A minibinder against hydrogenase from Pseudomonadota, one step at a time

The surface this binder covers is a run of target helices with a greasy middle, edged by charged residues and finished by a proline-rich loop. The target is a hydrogenase from Pseudomonadota, and the sequence may be only one domain of it. The binder is an 88-residue helical minibinder that lays two long helices across that surface. Every structure and every binding outcome below comes from a structure prediction model, not from a measurement.

Target sequence: MCIGIPMQVTACDDLAATAARRDGTTEAVDLSLIGPQPVGTWMLVHLGAARSVLSAEDADRVADALLAIEAVQRGEDIDHLFADLTDREPELPPHLRTKP
Starting binder: GPEEEEKYTEEEKEELLEFIRREYRIGNKILAALIERMEPIIKVVIETLSGEDAAAIAEAIGPQFVKIYDNQKRKQDRYFERLLKLLQ

In silico complex, binder last:
Amino acid sequence: MCIGIPMQVTACDDLAATAARRDGTTEAVDLSLIGPQPVGTWMLVHLGAARSVLSAEDADRVADALLAIEAVQRGEDIDHLFADLTDREPELPPHLRTKP
Amino acid sequence: GPEEEEKYTEEEKEELLEFIRREYRIGNKILAALIERMEPIIKVVIETLSGEDAAAIAEAIGPQFVKIYDNQKRKQDRYFERLLKLLQ
Repeated sequence: MCIGIPMQVTACDDLAATAARRDGTTEAVDLSLIGPQPVGTWMLVHLGAARSVLSAEDADRVADALLAIEAVQRGEDIDHLFADLTDREPELPPHLRTKP
Repeated sequence: GPEEEEKYTEEEKEELLEFIRREYRIGNKILAALIERMEPIIKVVIETLSGEDAAAIAEAIGPQFVKIYDNQKRKQDRYFERLLKLLQ
């Protein structure tokens, strides 16, 4: 599986960066392929090296895809990835609830 | 008995109707947001994995997306049926 991991620069010294995944996990990243990057830049990281710069939006899309891929490879359901949308339970205003 | 229950007043019916309209709009936005999140996941799978791996992953994810969407749609439809009956 060679999808790459979206990571955000947290520190950068020339071509050596520290970057974090969306879950906060950090690691060292080689920037030789794309050059120095400012703190806050999202990058697609593969085998310890940044391959490209990502928008924040694209970083989220790739991160969601990785979660779905990993879940199905473990034989797990992916319902939880959408809980923020599917767990909503609307309720009538209180004064309307006691009527037939 | 029926005499112990109050029907909605006209003002309450208008309030209920506005609630139903608002919830209908929100429900449609939720269904659209599900699609907006699901489509890019499939695109990333297809664009970044090899053909055999991409097909296998897509075949595992796709039916789950359909199930999640259909379950949400049915939940919303049942809720709106209940709300509409309150106006009758």

At the start, binder helix 1 runs past the target's H95 and L96, then L85 and F82, and on to R61 and A65. Binder helix 2 covers the target's V72, I78 and F82 and ends near P90 and L92. Each step below is compared with the baseline, meaning the best design so far.

1. Step 1 is P40F/L83Y, one substitution in the middle of helix 1 and one near the end of helix 2. The pair is predicted to be advantageous, and it becomes the new baseline. P40 packs only against the target's R61, while F40 covers both R61 and V62. L83 touches the target's L92; Y83 keeps that contact, adds P90 and hydrogen-bonds to the P90 backbone. Binder E36 also gains a salt bridge with R61. A broad aromatic ring probably covers this edge better than proline does, though the two substitutions are not separated.

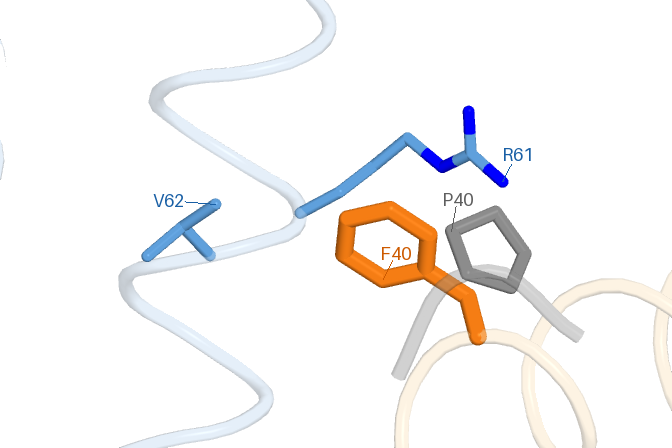
Close-up of P40F, with the old side chain in gray, the new one in orange and the target's R61 and V62 in blue. These views use one predicted model apiece and draw its polar contacts as dashes; the text counts only contacts that most of the models share.

2. Step 2 is I30F/L34E, one turn apart on helix 1. It is predicted to be neutral, so the baseline stays as it was. I30 packs on the target's L85, and F30 reaches R88 as well. L34 sits on F82 and L85, but E34 keeps only L85. The wider contact of the phenylalanine may offset what the glutamate gives up, since a charged side chain gains little from F82.

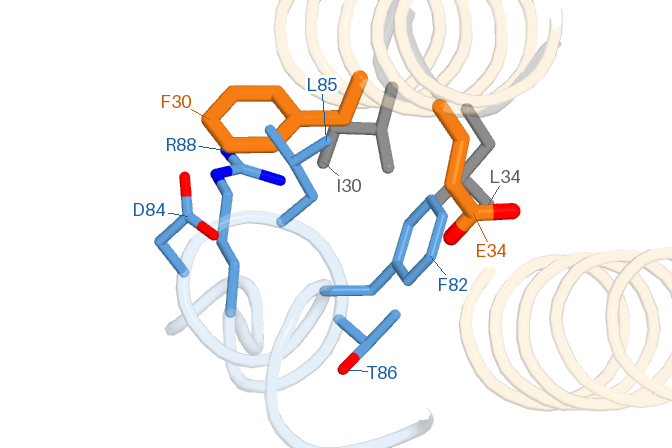
Close-up of I30F and L34E, with the target's F82, D84, L85, T86 and R88.

3. Step 3 is E6G/I57V, in the N-terminal loop and on helix 2. This one ranks worse, and the baseline is kept. E6 lies against the target's K99, an oppositely charged partner, and G6 has no side chain to offer it. V57 still packs on the target's Q73 and also meets V72, so its own contacts do not account for the drop. Elsewhere, binder F65 loses I78 and K75 loses its hydrogen bond to the T86 backbone. Which substitution costs more is unclear.

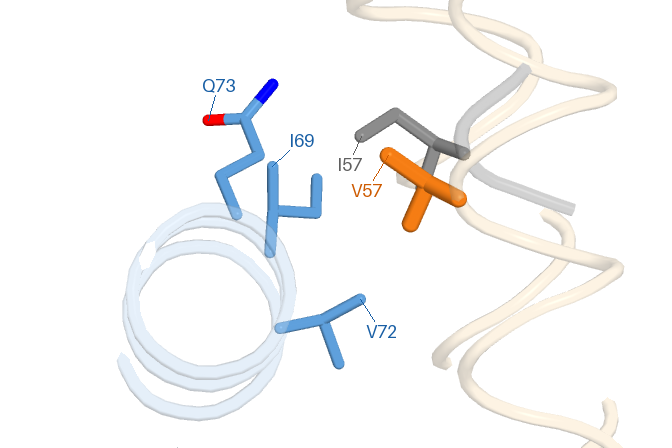
Close-up of I57V, with the target's I69, V72 and Q73.

4. Step 4 is E15D/L49E, on helix 1 and in the loop that follows it. The change is predicted to be tolerated, with no real gain or loss, and the baseline does not move. E15 hydrogen-bonds to the target's H95 and packs on H95 and L96. D15 keeps the hydrogen bond but lets go of L96, plausibly because it is shorter with the same charge. Residue 49 makes only faint contact with the target either way, so a charge there has little to disturb.

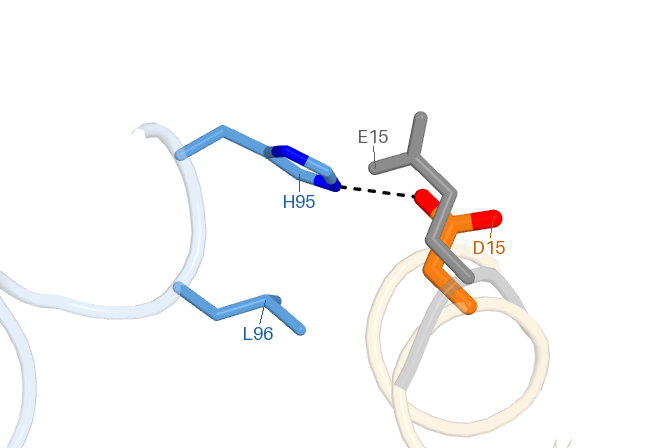
Close-up of E15D, with the target's H95 and L96.

5. Step 5 is Y8M/I57Y, in the N-terminal loop and on helix 2. It is predicted to be strongly damaging, and the baseline stands. Y8 hydrogen-bonds to the backbone of the target's L96 and packs on that residue, while I57 packs on Q73. The model does not place the new complex reliably, so no contacts can be read for M8 or Y57. Tyrosine is much bulkier than isoleucine, and crowding at position 57 is a reasonable suspicion, but no more than that.

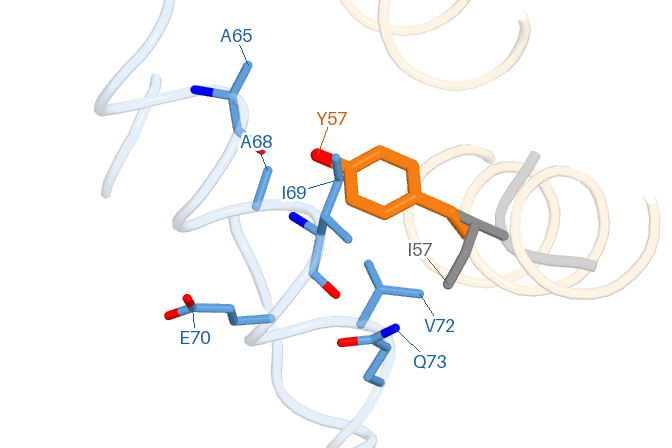
Close-up of I57Y, the variant laid onto the earlier design's pose, with the target's A65, A68, I69, E70, V72 and Q73.

6. Step 6 is I61N/Q64M, neighbors on the target-facing side of helix 2. Affinity is expected to fall sharply, so the baseline is retained. I61 packs on the target's V72 and I78, and N61 only grazes them. Q64 hydrogen-bonds to the backbones of E76 and I78; M64 makes neither bond and packs on V72 and I78 instead. The pair puts a polar group where the target is greasy and a greasy one where it offers hydrogen bonds, which probably explains the loss.

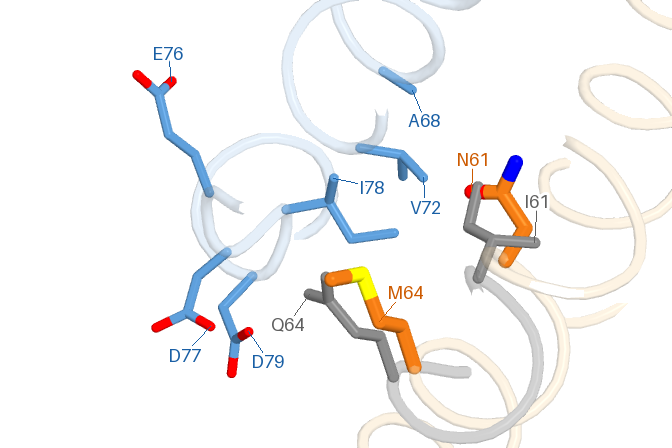
Close-up of I61N and Q64M, with the target's A68, V72, E76, D77, I78 and D79.

7. Step 7 is T48N/K67R, at the end of helix 1 and on helix 2. The design ranks worse, and the baseline carries on unchanged. T48 lies lightly against the target's M1, C2 and I3, while N48 settles on I3 alone. K67 has a salt bridge with D79, and R67 makes the same one. The contacts do not really explain the result. Asparagine's more polar side chain beside these nonpolar residues is one possible reason.

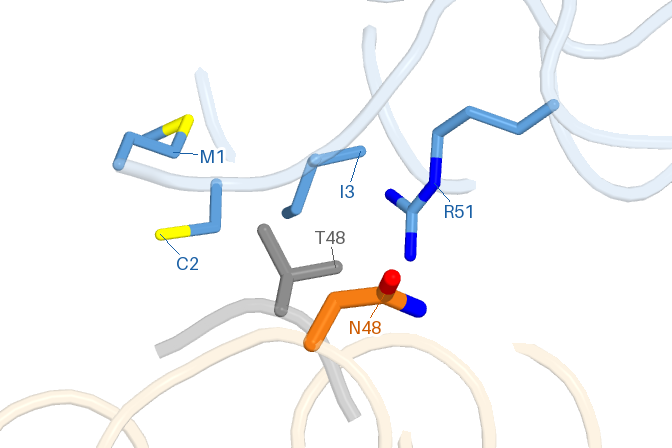
Close-up of T48N, with the target's M1, C2, I3 and R51.

8. Step 8 is L16I/K75E, on helix 1 and helix 2. The pair comes out level with the baseline, predicted neutral, and is not carried forward. I16 grazes the target's L92 and L96 just as L16 does. K75 hydrogen-bonds to the T86 backbone, whereas E75 has no lasting contact with the target. Binder E15 also loses its packing on H95. That hydrogen bond apparently contributes little to the predicted affinity.

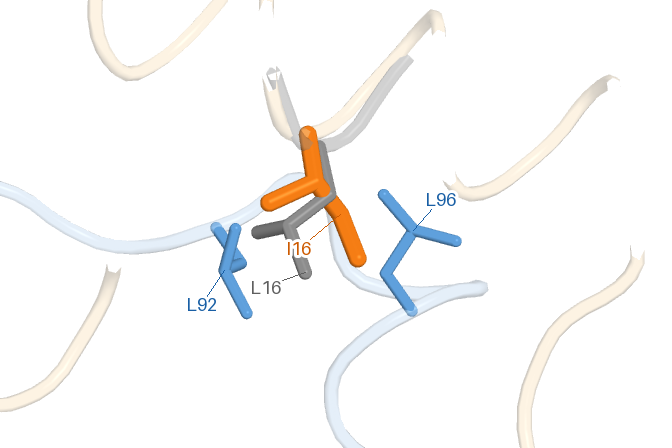
Close-up of L16I, with the target's L92 and L96.

9. Step 9 is Y8K/I68Q, in the N-terminal loop and on helix 2. It is predicted to be highly deleterious, and the baseline holds. K8 loses both the hydrogen bond to the L96 backbone and the packing on L96. I68 packs on the target's I78, D79 and F82; Q68 keeps only F82 and adds a hydrogen bond to T86. Binder Q64 also drops its bond to the E76 backbone. A polar amide is likely a poor substitute for isoleucine between I78 and F82, although Y8K may share the blame.

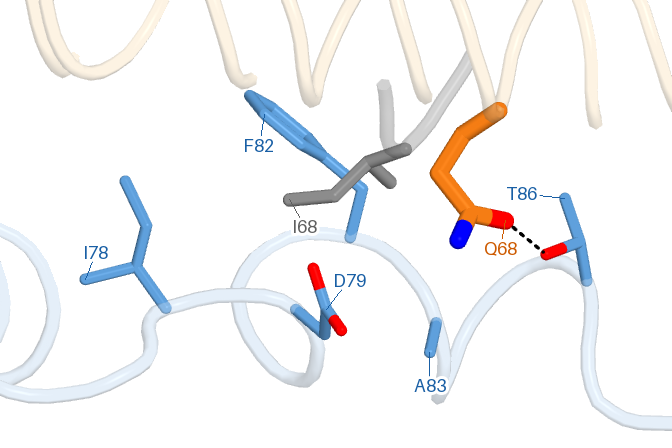
Close-up of I68Q, with the target's I78, D79, F82, A83 and T86.

10. Step 10 is F19L/Q64L, on helix 1 and helix 2. The outcome is a large predicted loss of affinity, and the baseline remains. F19 spans the target's P90, E91, L92 and P93, but L19 touches only P93. L64 gives up both backbone hydrogen bonds, to E76 and I78, and packs on I69 and Q73. Leucine cannot make those bonds, and it is smaller than the phenylalanine it replaces at 19. Either change could be responsible.

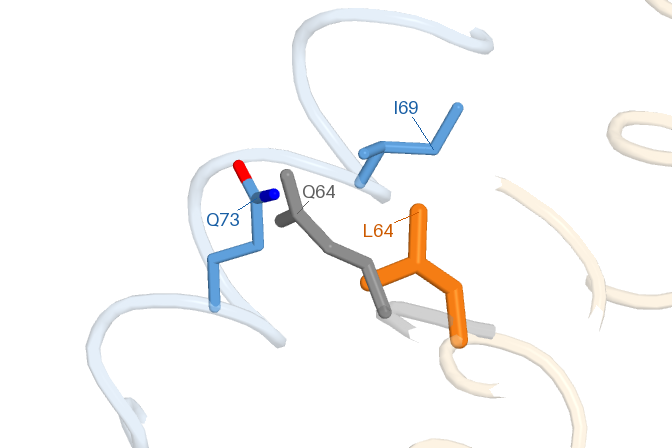
Close-up of Q64L, the old binder laid onto the new pose, with the target's I69 and Q73.

11. Step 11 is I30L/Q64N, again on helix 1 and helix 2. The variant ranks worse, so the baseline is unaltered. L30 packs on the target's L85 exactly as I30 does. N64 keeps the hydrogen bond to the I78 backbone and gains one to D79, but loses the bond to the E76 backbone and the packing on D77. Asparagine has the same amide on a shorter side chain, which may be why it holds only part of the glutamine's contacts.

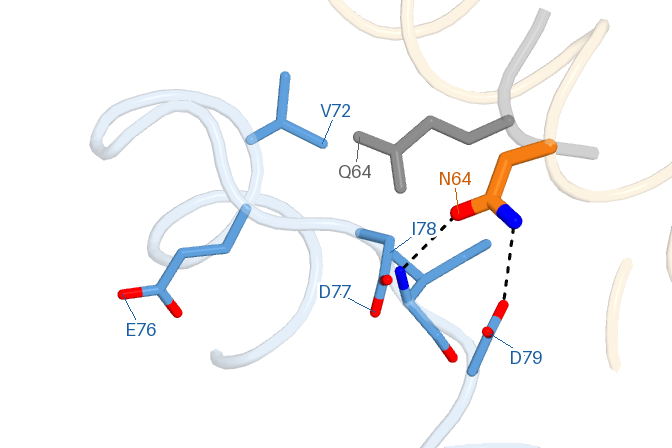
Close-up of Q64N, with the target's V72, E76, D77, I78 and D79.

12. Step 12 is Y8I/Y83L, near the two ends of the binder. This is predicted to be tolerated, with no advantage, and the baseline persists. I8 has no lasting contact with the target, so the hydrogen bond and packing at L96 are gone. L83 keeps L92 but loses P90 and the hydrogen bond to its backbone. Binder L16 and L86 pick up contacts with L96 and L92, and such greasy replacements may compensate.

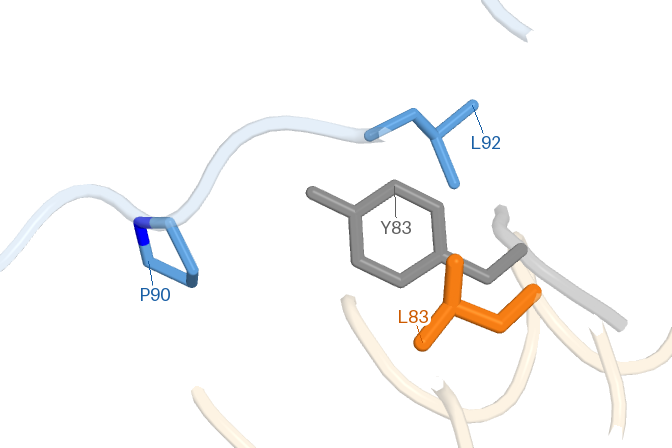
Close-up of Y83L, with the target's P90 and L92.

13. Step 13 is F19H/Q64E, on helix 1 and helix 2. Affinity is expected to be reduced, and the baseline is kept. H19 hydrogen-bonds to the E91 backbone and still packs on L92 and P93, but it no longer covers P90. E64 loses both backbone hydrogen bonds and sits close to the target's D79. Two negative charges near each other should repel, a likely part of the cost.

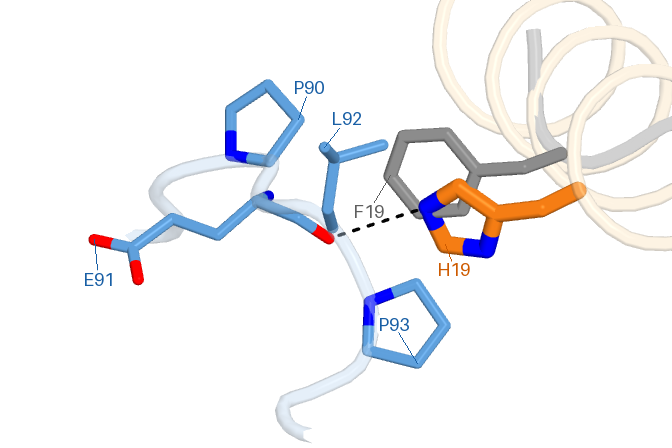
Close-up of F19H, with the target's P90, E91, L92 and P93.

14. Step 14 is E12A/F40V, both on helix 1. The pair is predicted to be severely damaging and leaves the baseline in place. E12 has a salt bridge with the target's K99 and packs on L96; A12 can form no salt bridge and only brushes L96. V40 keeps R61 but loses V62. Binder Y8 also comes away from L96. Lost charge pairing and a smaller side chain both point the same way, and their shares cannot be divided.

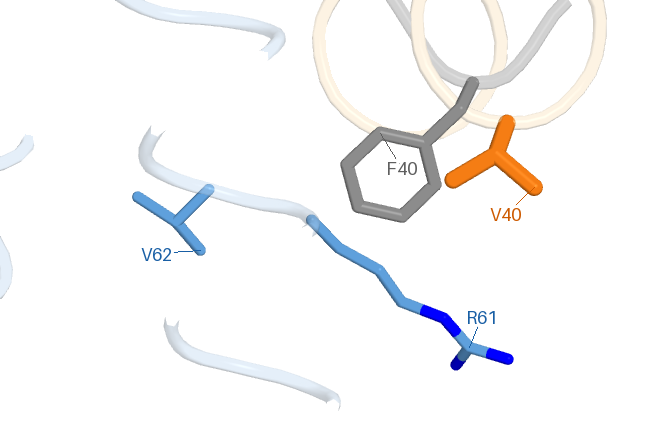
Close-up of F40V, with the target's R61 and V62.

15. Step 15 is E15H/L16W, adjacent on helix 1. It ranks worse than the baseline, which goes forward as before. H15 loses the hydrogen bond to H95 and all steady contact. W16 gains packing on H95 and L96, yet binder Y8 and E12 both lose L96. The large tryptophan probably displaces its neighbors more than it adds.

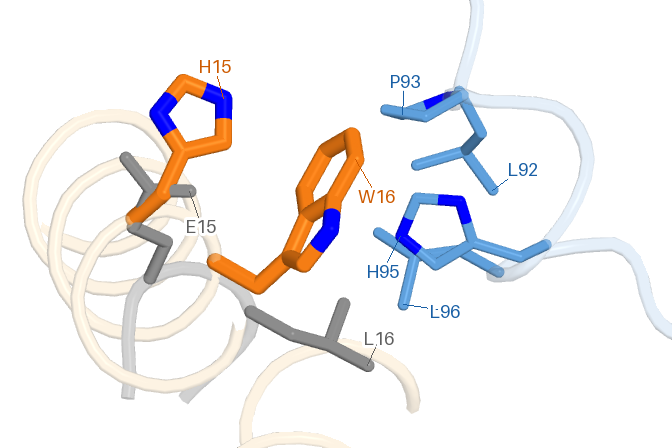
Close-up of E15H and L16W, with the target's L92, P93, H95 and L96.

16. Step 16 is L34K/F40V, on helix 1. The prediction is strongly deleterious, and the baseline survives. K34 still packs on the target's F82 and L85, so position 34 shows no obvious fault. V40 again loses V62, and binder F65 loses F82. With a charge at 34 tolerated in step 2, the smaller side chain at 40 is the stronger suspect, though not a proven one.

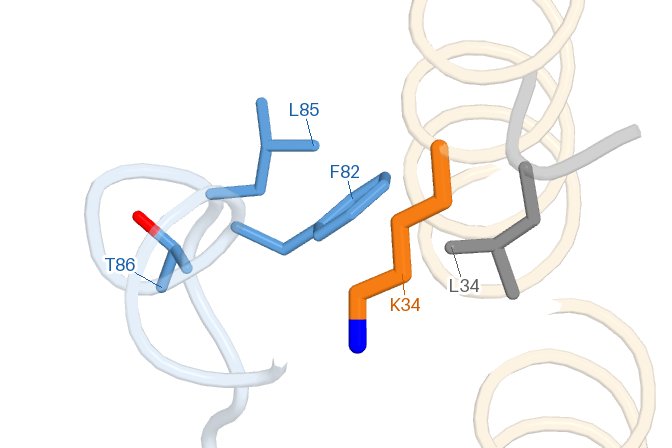
Close-up of L34K, with the target's F82, L85 and T86.

17. Step 17 is I61L/K67R, both on helix 2. The pair is predicted to be beneficial, and it becomes the new baseline. L61 stays on V72 but gives up I78. R67 holds salt bridges with both D77 and D79, where K67 has only D79. The extra charge pairing is a plausible source of the gain, but K67R did not help alongside T48N, so the credit remains shared.

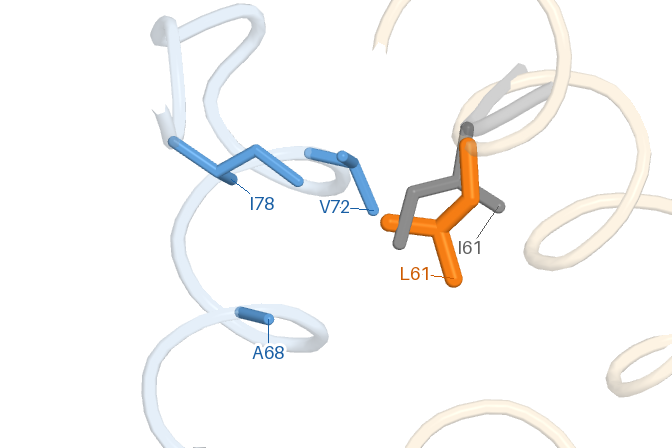
Close-up of I61L, with the target's A68, V72 and I78.

18. Step 18 is E15L/F40I, on helix 1. Affinity is expected to drop steeply, and the baseline from step 17 is retained. L15 cannot hydrogen-bond to H95 and merely skims H95 and L96. I40 keeps R61 but loses V62, as valine does. Both losses fit the outcome, and neither can be singled out.

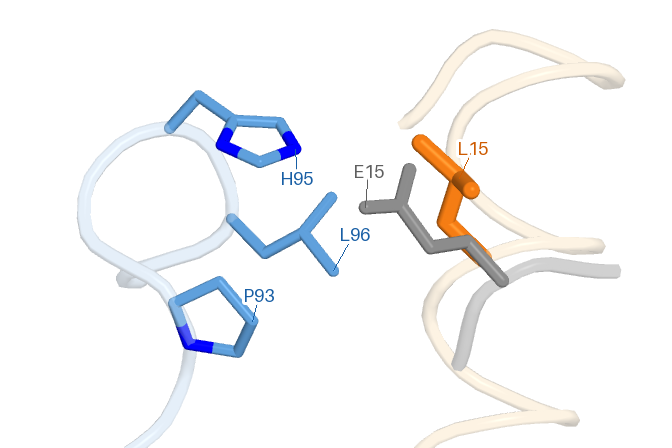
Close-up of E15L, with the target's P93, H95 and L96.

The best design overall is therefore the one from step 17. It carries P40F, L83Y, I61L and K67R, and is predicted to bind far better than the start.

Final binder: GPEEEEKYTEEEKEELLEFIRREYRIGNKILAALIERMEFIIKVVIETLSGEDAAAIAEALGPQFVRIYDNQKRKQDRYFERYLKLLQ

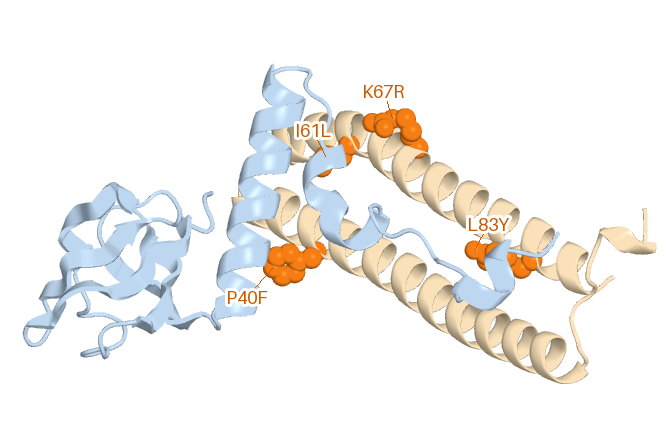
The whole final complex, target pale blue and binder pale orange, with the side chains that differ from the start as orange spheres.

What does this target want from a binder? The predictions favor a nonpolar strip on helix 2, with I57, L61, F65 and I68 facing the target's V72, I78 and F82. Polar N61 and Q68 both appear in steps with heavy losses, as does bulky Y57. In the middle of that strip, the predictions favor glutamine at 64, bonded to the backbones of E76 and I78. Methionine, leucine, asparagine and glutamate all come with worse outcomes there, each alongside a second substitution.

On helix 1, a large aromatic at 40 looks valuable against R61 and V62: all three steps that shrink it rank far worse, though never on its own. F19 suits the P90 to P93 loop, but its replacements always coincide with changes at Q64. Near H95 and K99, acids at 15 and 12 are favored. Aspartate is tolerated at 15, while histidine and leucine accompany losses. A basic residue at 67 suits D77 and D79, with arginine reaching both in the best design.

Some positions look forgiving in at least one pairing: I8, F30, E34, I16, E75 and L83 all appear in neutral steps, although a partner could be hiding a small cost. The things to avoid are polar groups in the V72, I78 and F82 strip, an acid beside D79, and small side chains at 40.